# Reading a minibinder's interface with MoaC

Our target is the bacterial cyclic pyranopterin monophosphate synthase MoaC.

Target sequence: MVDVGAKAATRRAAIAEGRVRIQAAKRTGELIPLCHPLPLDLVEVDADLDPALPGVRITATARTEGKTGVEMEALTAVAAACLTVYDMVKSADRAMRIEAIRLLYKSGGRSGEYHAAPAAD

Starting binder sequence: DDDDDDTVTIEITITTPDGEKRLRSRAPRNSTSSVRALARELFGVDDEDASFDSPTGLIFALLRLIMRAGEKTGASFSSKWKLRIRTTYR

Predicted complex (target, then binder):
Amino acid sequence: MVDVGAKAATRRAAIAEGRVRIQAAKRTGELIPLCHPLPLDLVEVDADLDPALPGVRITATARTEGKTGVEMEALTAVAAACLTVYDMVKSADRAMRIEAIRLLYKSGGRSGEYHAAPAAD
Amino acid sequence: DDDDDDTVTIEITITTPDGEKRLRSRAPRNSTSSVRALARELFGVDDEDASFDSPTGLIFALLRLIMRAGEKTGASFSSKWKLRIRTTYR
């Protein structure tokens, strides 16, 4: 039916989170570029050192205007940031884990908004 | 020269035990060399990783810098260390 009208007017955003649980290890190796070049309006990454983990909580936000949602861009940004932290810390902490990468929120498109439930476990 | 439609605005906020530092820069959208030069100039980071080649690579380099700064001060696991990197395309 009307494909262009419903899709073309939609602003799209997504937010994802992940965490890096840090224990002592040593660093070696190099970063792997994981992000694809996309026409994004905004990419934002927040990293927050959380002593309760202990470790780093990472949130990423992506926004665009287009026909395709940006959930994968937000998730990829989180994963790449987690790998960045891992690479920086792995020489000091080999037991470090990348955990709990998930989508928190998305908007736009025909499916509308999604909000993740609070993390129980 | 300051009216580039194909630029990205890079905003960085770093919160440390000593306070908050904010940095703002504009770079050509597709200029990986400008992104790498910015990271080197602002943070003195060795540019040995290919992750400097894009705005996403800059985010990773800046995150690395924050982790190193936290390690130097002994506050690497404190909630006082926060980093926000925002790239806005116009």
């Amino acid at each position: 039916m009307v494909d262009v009208g419903a899709k073309a007017a939609t602003r799209r955003a997504a937010i994802a989170e992940g965490r890096v649980r840090i224990q002592a290890a040593k660093r070696t190796g190099e970063l792997i570029p994981l992000c694809h070049p996309l026409p994004l309006d905004l990419v934002e990454v927040d990293a927050d050192l959380d002593p309760a983990l202990p470790g780093v909580r990472i949130t990423a936000t992506a926004r665009t205007e287009g026909k395709t949602g940006v959930e994968m861009e937000a998730l990829t940004a989180v994963a790449a940031a987690c790998l960045t932290v891992y690479d920086m810390v792995k020489s000091a902490d080999r037991a470090m884990r990348i955990e709990a990468i998930r989508l928190l929120y998305k908007s736009g498109g025909r499916s509308g908004e999604y909000h993740a439930a609070p993390a129980a476990d | 020269d300051d009216d580039d439609d194909d630029t990205v605005t890079i905003e960085i906020t770093i919160t440390t035990p000593d306070g908050e530092k904010r940095l703002r820069s504009r770079a050509p959208r597709n200029s990986t060399s400008s992104v790498r030069a910015l990271a080197r100039e602002l943070f003195g980071v060795d540019d040995e990783d290919a992750s400097f080649d894009s705005p996403t690579g800059l985010i990773f380099a800046l995150l690395r810098l924050i982790m190193r700064a936290g390690e130097k001060t002994g506050a690497s696991f404190s909630s006082k260390w926060k980093l926000r990197i925002r790239t806005t395309y116009r």

Every structure and binding outcome we discuss is a computed prediction, and none is a measurement.

## Round 1: T87F

We begin with T87F, in the binder's third strand, and predicted binding is essentially unchanged. Phenylalanine gives up the threonine's extra hydrogen bond to the backbone of target V43, but the bond between the two backbones survives. That strand pairing may be what matters here. The starting design remains our parent, the best design so far.

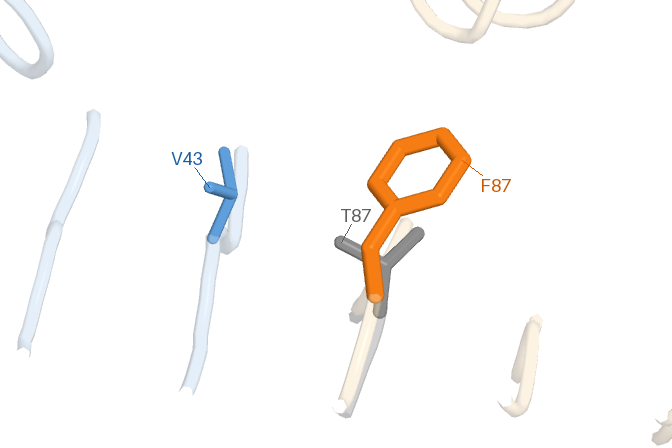
T87F beside target V43, with the old side chain in gray, the new one in orange and the target in blue. In every panel, a dashed line is a polar contact in that particular model; the text goes by what most predictions agree on, which may be fewer bonds.

## Round 2: S79V/W81S/L83W

With S79V/W81S/L83W, the design is predicted to bind worse. In the parent, loop residue S79 grazes target L49 and P51, while W81 and L83 pair their backbones with target L49 and A47, and W81 also rests against L49. The variant cannot be placed reliably, so its contacts are unknown. Losing one large ring or crowding in another could be responsible, but we cannot separate the substitutions.

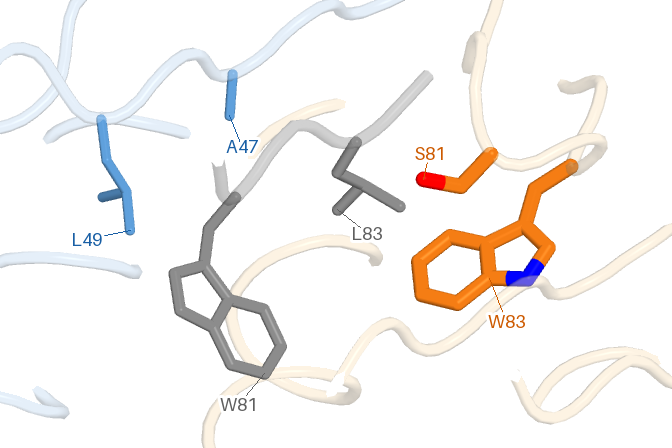
W81S and L83W near target A47 and L49, with the variant superimposed on the parent's pose.

## Round 3: E71L

Next comes E71L, in the binder's second helix, and predicted binding is improved. The glutamate has no consistent partner, whereas leucine lightly touches target M88. Elsewhere, binder T56 loses its packing against target C35. So faint a new contact is only a partial explanation, though a nonpolar side chain plausibly suits the methionine better than a charge does. We carry E71L forward.

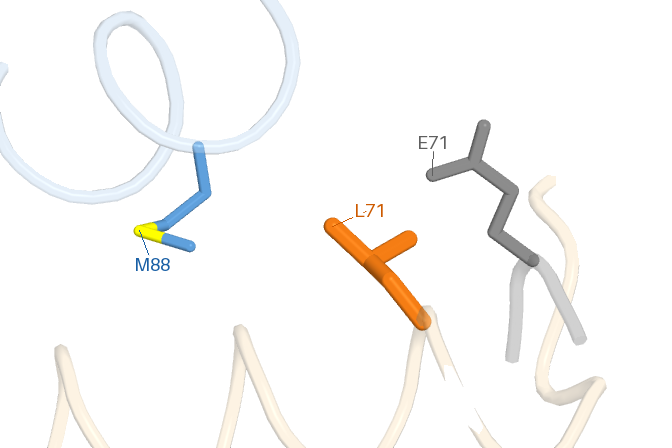
E71L shown with target M88.

## Round 4: I59F/W81L/T88F

The predicted effect of I59F/W81L/T88F is negative. On the binder's helix, I59 meets target V43 and V45, but F59 retains only V45. On its strand, L81 preserves both packing and backbone pairing with target L49, F88 settles against target L42, and Y89 reaches target V43.

Meanwhile, binder R86 loses target L42, and binder T87 loses its extra hydrogen bond to target V43. The added rings may disturb the fit, although no single substitution can be blamed.

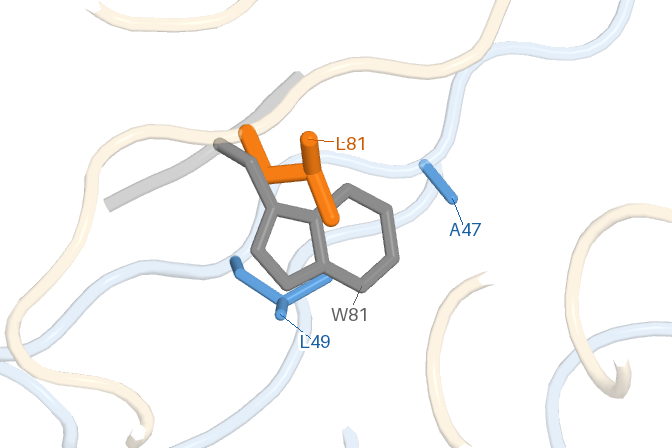
W81L alongside target A47 and L49.

## Round 5: F77Y

F77Y adds a hydroxyl in the loop before the binder's third strand, and leaves predicted binding about the same. Phenylalanine lies against target I22, L49 and V89; tyrosine keeps L49 and exchanges the others for A25. It looks like an even trade, and the parent keeps F77.

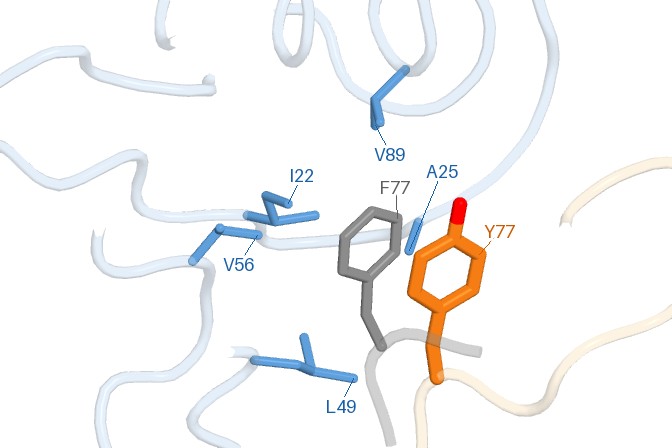
F77Y among target I22, A25, L49, V56 and V89.

## Round 6: L63Y

L63Y makes the design less likely to bind, by the model. From the binder's second helix, leucine sits against A81 and T84 on a target helix. With tyrosine, the arrangement of the complex becomes uncertain. A reasonable inference is that the space between these helices poorly accommodates a longer, rigid side chain with a polar tip.

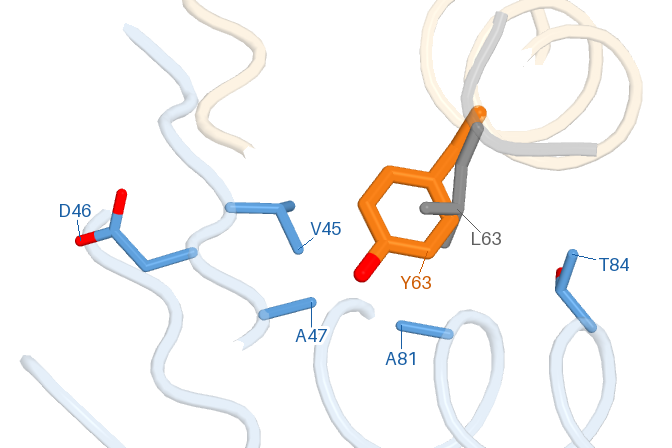
L63Y with target V45, D46, A47, A81 and T84.

## Round 7: L83R

Now take L83R, for which predicted binding is sharply reduced. The parent's L83 makes a backbone hydrogen bond with target A47, and the variant has no dependable placement. Arginine could in principle make that same bond, so suspicion falls on its side chain, which may bring too much length and charge into nonpolar surroundings.

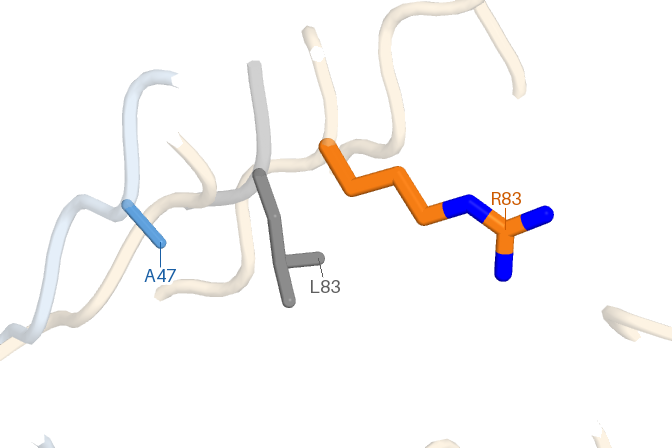
L83R near target A47, with the variant overlaid on the parent's pose.

## Round 8: I85H

Further along the binder's strand, I85H has a negative predicted effect. Isoleucine pairs its backbone with target V45, while the histidine variant gives no trustworthy contacts to compare. Isoleucine branches close to the backbone and favors strands, so a polar ring may support this pairing less well.

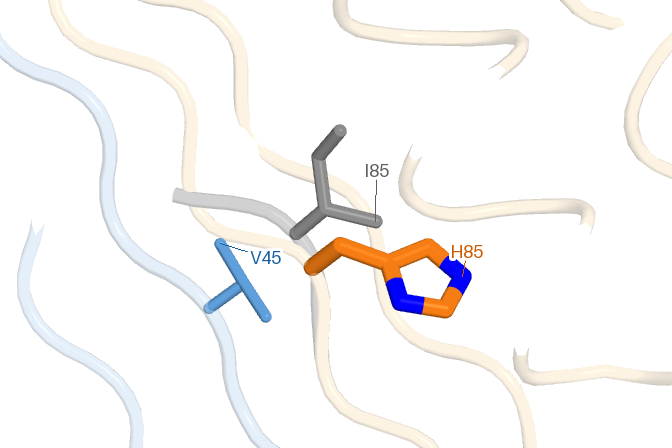
I85H next to target V45.

## Round 9: S76G

With S76G, predicted binding holds steady. Serine in this binder loop only brushes target L49, and glycine does likewise. The serine side chain apparently contributes little, and the parent stays as it is.

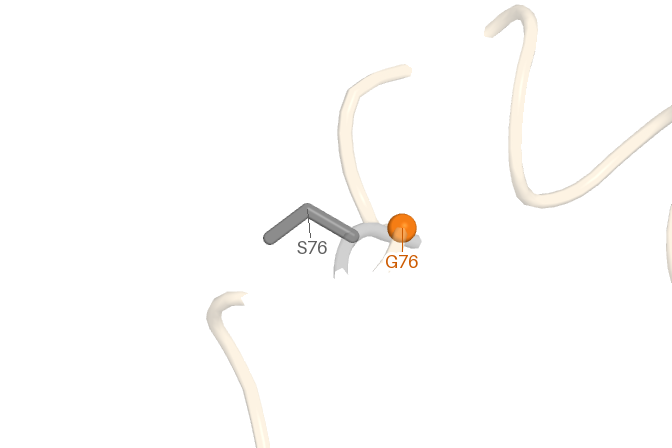
S76G, with no target residue near enough to be drawn.

## Round 10: L83A

We return to the binder's strand with L83A, and the predicted effect is neutral. Alanine keeps the backbone hydrogen bond to target A47. Compare this with arginine: the position seems to tolerate trimming much better than a long, charged replacement. The parent retains leucine.

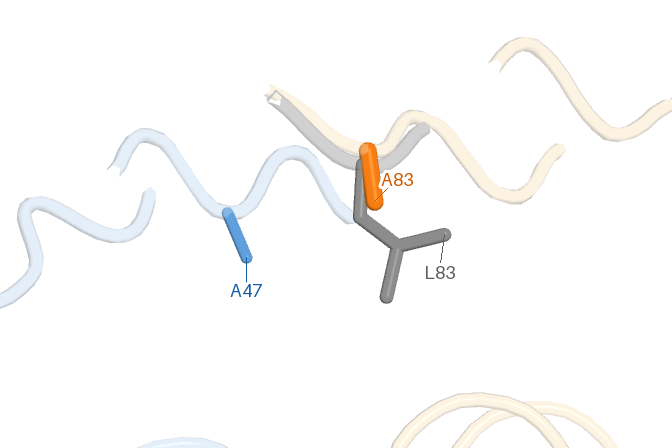
L83A beside target A47.

## Round 11: S54Q

The S54Q variant is predicted to bind about as well as the parent. Serine, just ahead of the binder's second helix, skims the target loop at C35, H36 and P37. Glutamine finds no lasting contact, which suggests those light touches count for little. We leave this substitution behind.

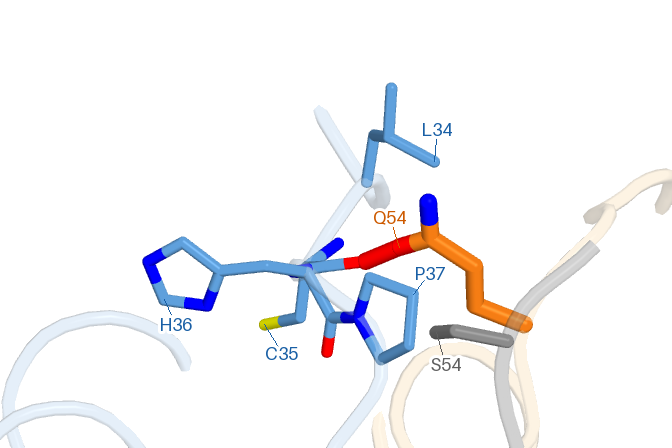
S54Q near target L34, C35, H36 and P37.

## Round 12: K82L

For K82L, predicted binding is effectively unchanged. On the binder's strand, lysine and leucine both lie against target D48, and in the variant binder S54 gains packing with target P37. You might expect a positive charge beside an aspartate to matter, but here it appears dispensable. With no gain, K82 stays.

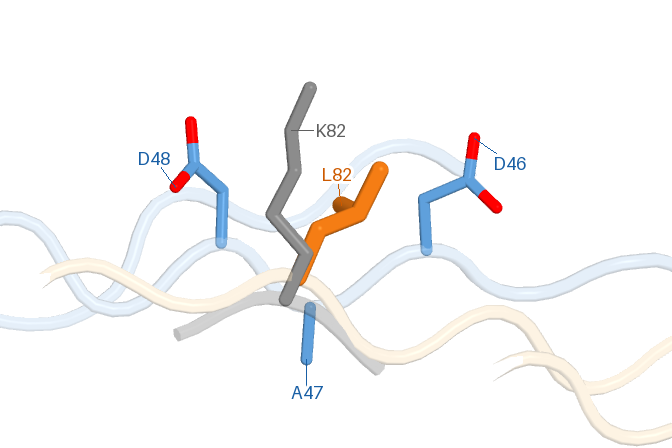
K82L across from target D46, A47 and D48.

## Round 13: K80M

K80M makes no appreciable difference to predicted binding. The binder's loop lysine rests on target P51, whereas methionine only grazes P51 and L49. Elsewhere, binder P55 picks up target L40, perhaps offsetting the looser contact. The parent stands.

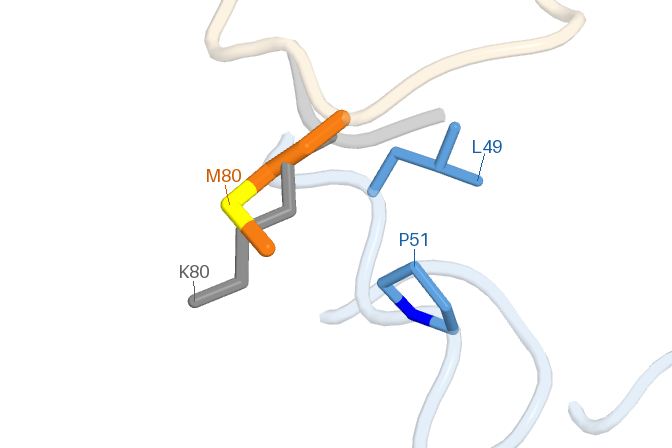
K80M with target L49 and P51.

## Round 14: F60L/L71M/K82R

Together, F60L/L71M/K82R have a neutral predicted effect. On the binder's helix, F60 contacts target A77 and A80, while L60 contacts target P33, A80 and A81. M71 turns a light touch on target M88 into packing with both M88 and T28. On the strand, R82 replaces packing against target D48 with a salt bridge.

Binder P55 and T56 also gain target L40 and A77, respectively. Added contacts, then, need not improve a prediction, and we keep the parent.

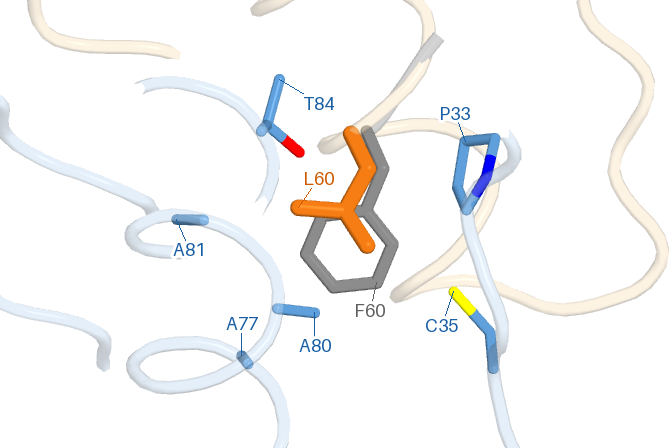
F60L among target P33, C35, A77, A80, A81 and T84.

## Round 15: F60V

With F60V alone, the design is predicted to bind better. Valine keeps the contact with target A80 and gives up A77, while binder P55 gains target L40. Perhaps a compact side chain lets the two helices settle together more comfortably. The P55 contact is unlikely to be the whole story, since it also appears in neutral variants. F60V joins E71L in the parent.

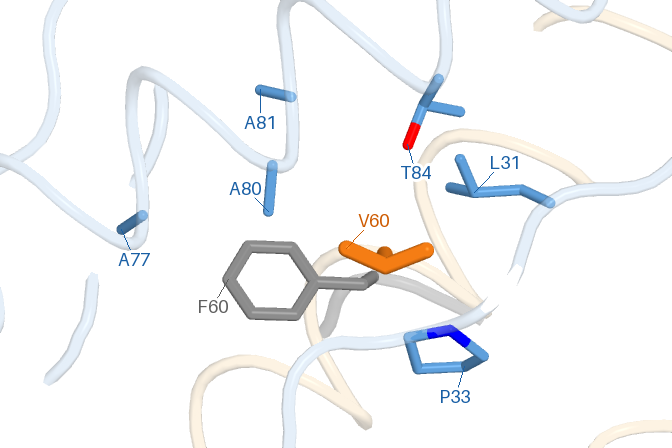
F60V with target L31, P33, A77, A80, A81 and T84.

## Round 16: T56F

One turn earlier on that binder helix, T56F reduces predicted binding. Threonine makes only glancing contact with target L34, E73, T76, A77 and A80. Phenylalanine presses against target C35, E73, T76 and A77, so the contacts alone do not explain the loss. Possibly the ring crowds this end of the interface, or shields the glutamate from water.

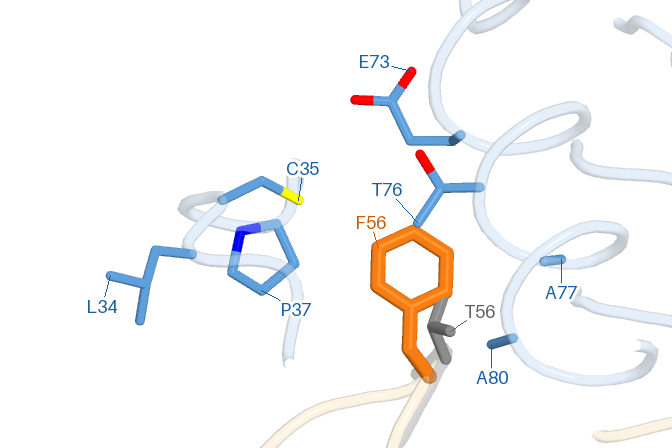
T56F among target L34, C35, P37, E73, T76, A77 and A80.

## Round 17: S54A/M67L/S79E

By the model, S54A/M67L/S79E is less likely to bind than the parent. On the binder's helix, L67 meets target V85 and M88 just as methionine does. In its loops, A54 still brushes target C35 but no longer L34, and E79 keeps serine's faint contact with target L49 and P51.

Binder R64 gains target L31, while binder W81 loses packing with target A47. That loss, or a new charge beside nonpolar residues, may contribute, but the cause remains unresolved.

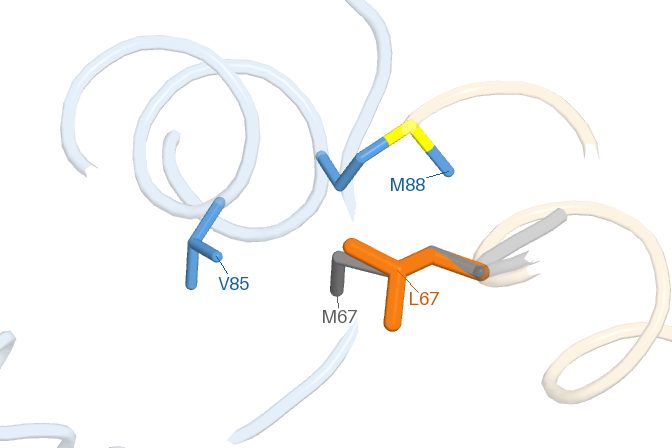
M67L beside target V85 and M88.

## Round 18: G70V/S76L/L83I

The predicted effect of G70V/S76L/L83I is positive. On the binder's helix, V70 reaches target L49, where glycine has no regular partner. In the loop, L76 exchanges serine's light touch on L49 for packing against target I22 and V89. On the strand, I83 keeps the backbone bond to target A47 and adds packing there.

Binder L71 also sits more firmly against target M88, although binder W81 loses target A47. The substitutions plausibly fill out a hydrophobic patch between the target's strand and helix. None is tested alone, so they share the credit and are all kept.

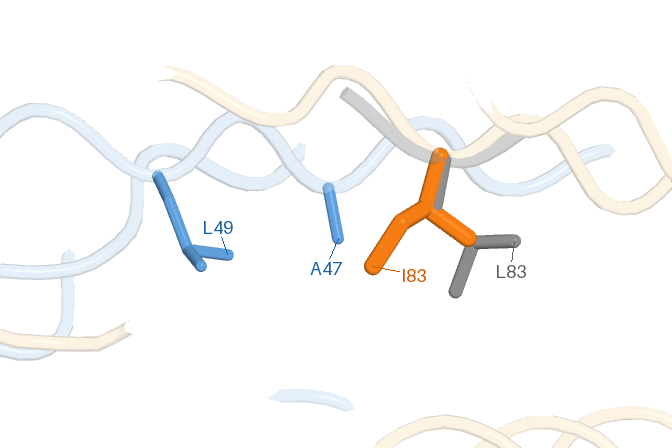
L83I alongside target A47 and L49.

## The design with F60V/G70V/E71L/S76L/L83I

The best design overall carries F60V/G70V/E71L/S76L/L83I. It is predicted to bind far better than the start, and its interface is modelled with confidence.

Final binder sequence: DDDDDDTVTIEITITTPDGEKRLRSRAPRNSTSSVRALARELFGVDDEDASFDSPTGLIVALLRLIMRAVLKTGALFSSKWKIRIRTTYR

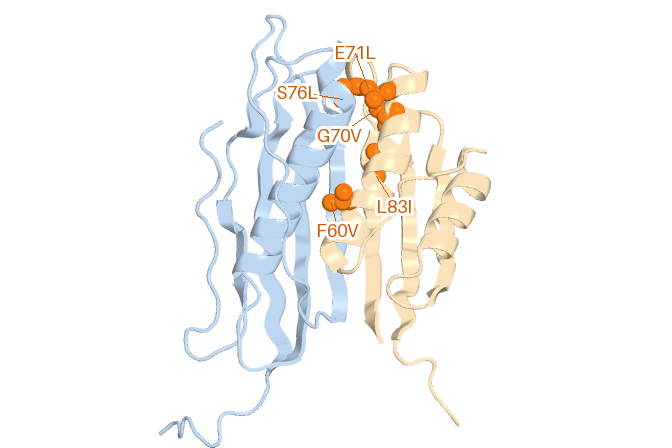
The whole final complex, with the target in pale blue, the binder in pale orange and side chains that differ from the start as orange spheres.

## What MoaC wants from a binder

First, the predictions favor a paired strand. Binder W81, I83, I85, T87 and Y89 form backbone hydrogen bonds with target L49, A47, V45, V43 and D41, respectively. Position 83 suits a small or medium aliphatic side chain, position 85 prefers isoleucine to histidine, and position 87 tolerates phenylalanine. Tryptophan is the cautious choice at 81, though its replacements are only tested in combination. On the strand's other face, binder K82, R84 and R86 form salt bridges along target D48, D46 and E44, with the charge at 82 apparently optional.

Second, they favor closely fitted nonpolar side chains on the helix and following loop. Binder I59 covers target V43 and V45, a compact V60 meets target A80, and L63 lies against target A81 and T84. Binder M67 and L71 gather around target M88, beside a salt bridge from binder R64 to target D87. Binder V70, L76 and F77 extend the hydrophobic surface across target L49, I22 and V89.

Finally, the predictions argue against the aromatic replacements tried at binder positions 56 and 63, histidine at 85 and, above all, arginine at 83. They favor preserving the strand pairing and giving each hydrophobic site a side chain of a size that fits.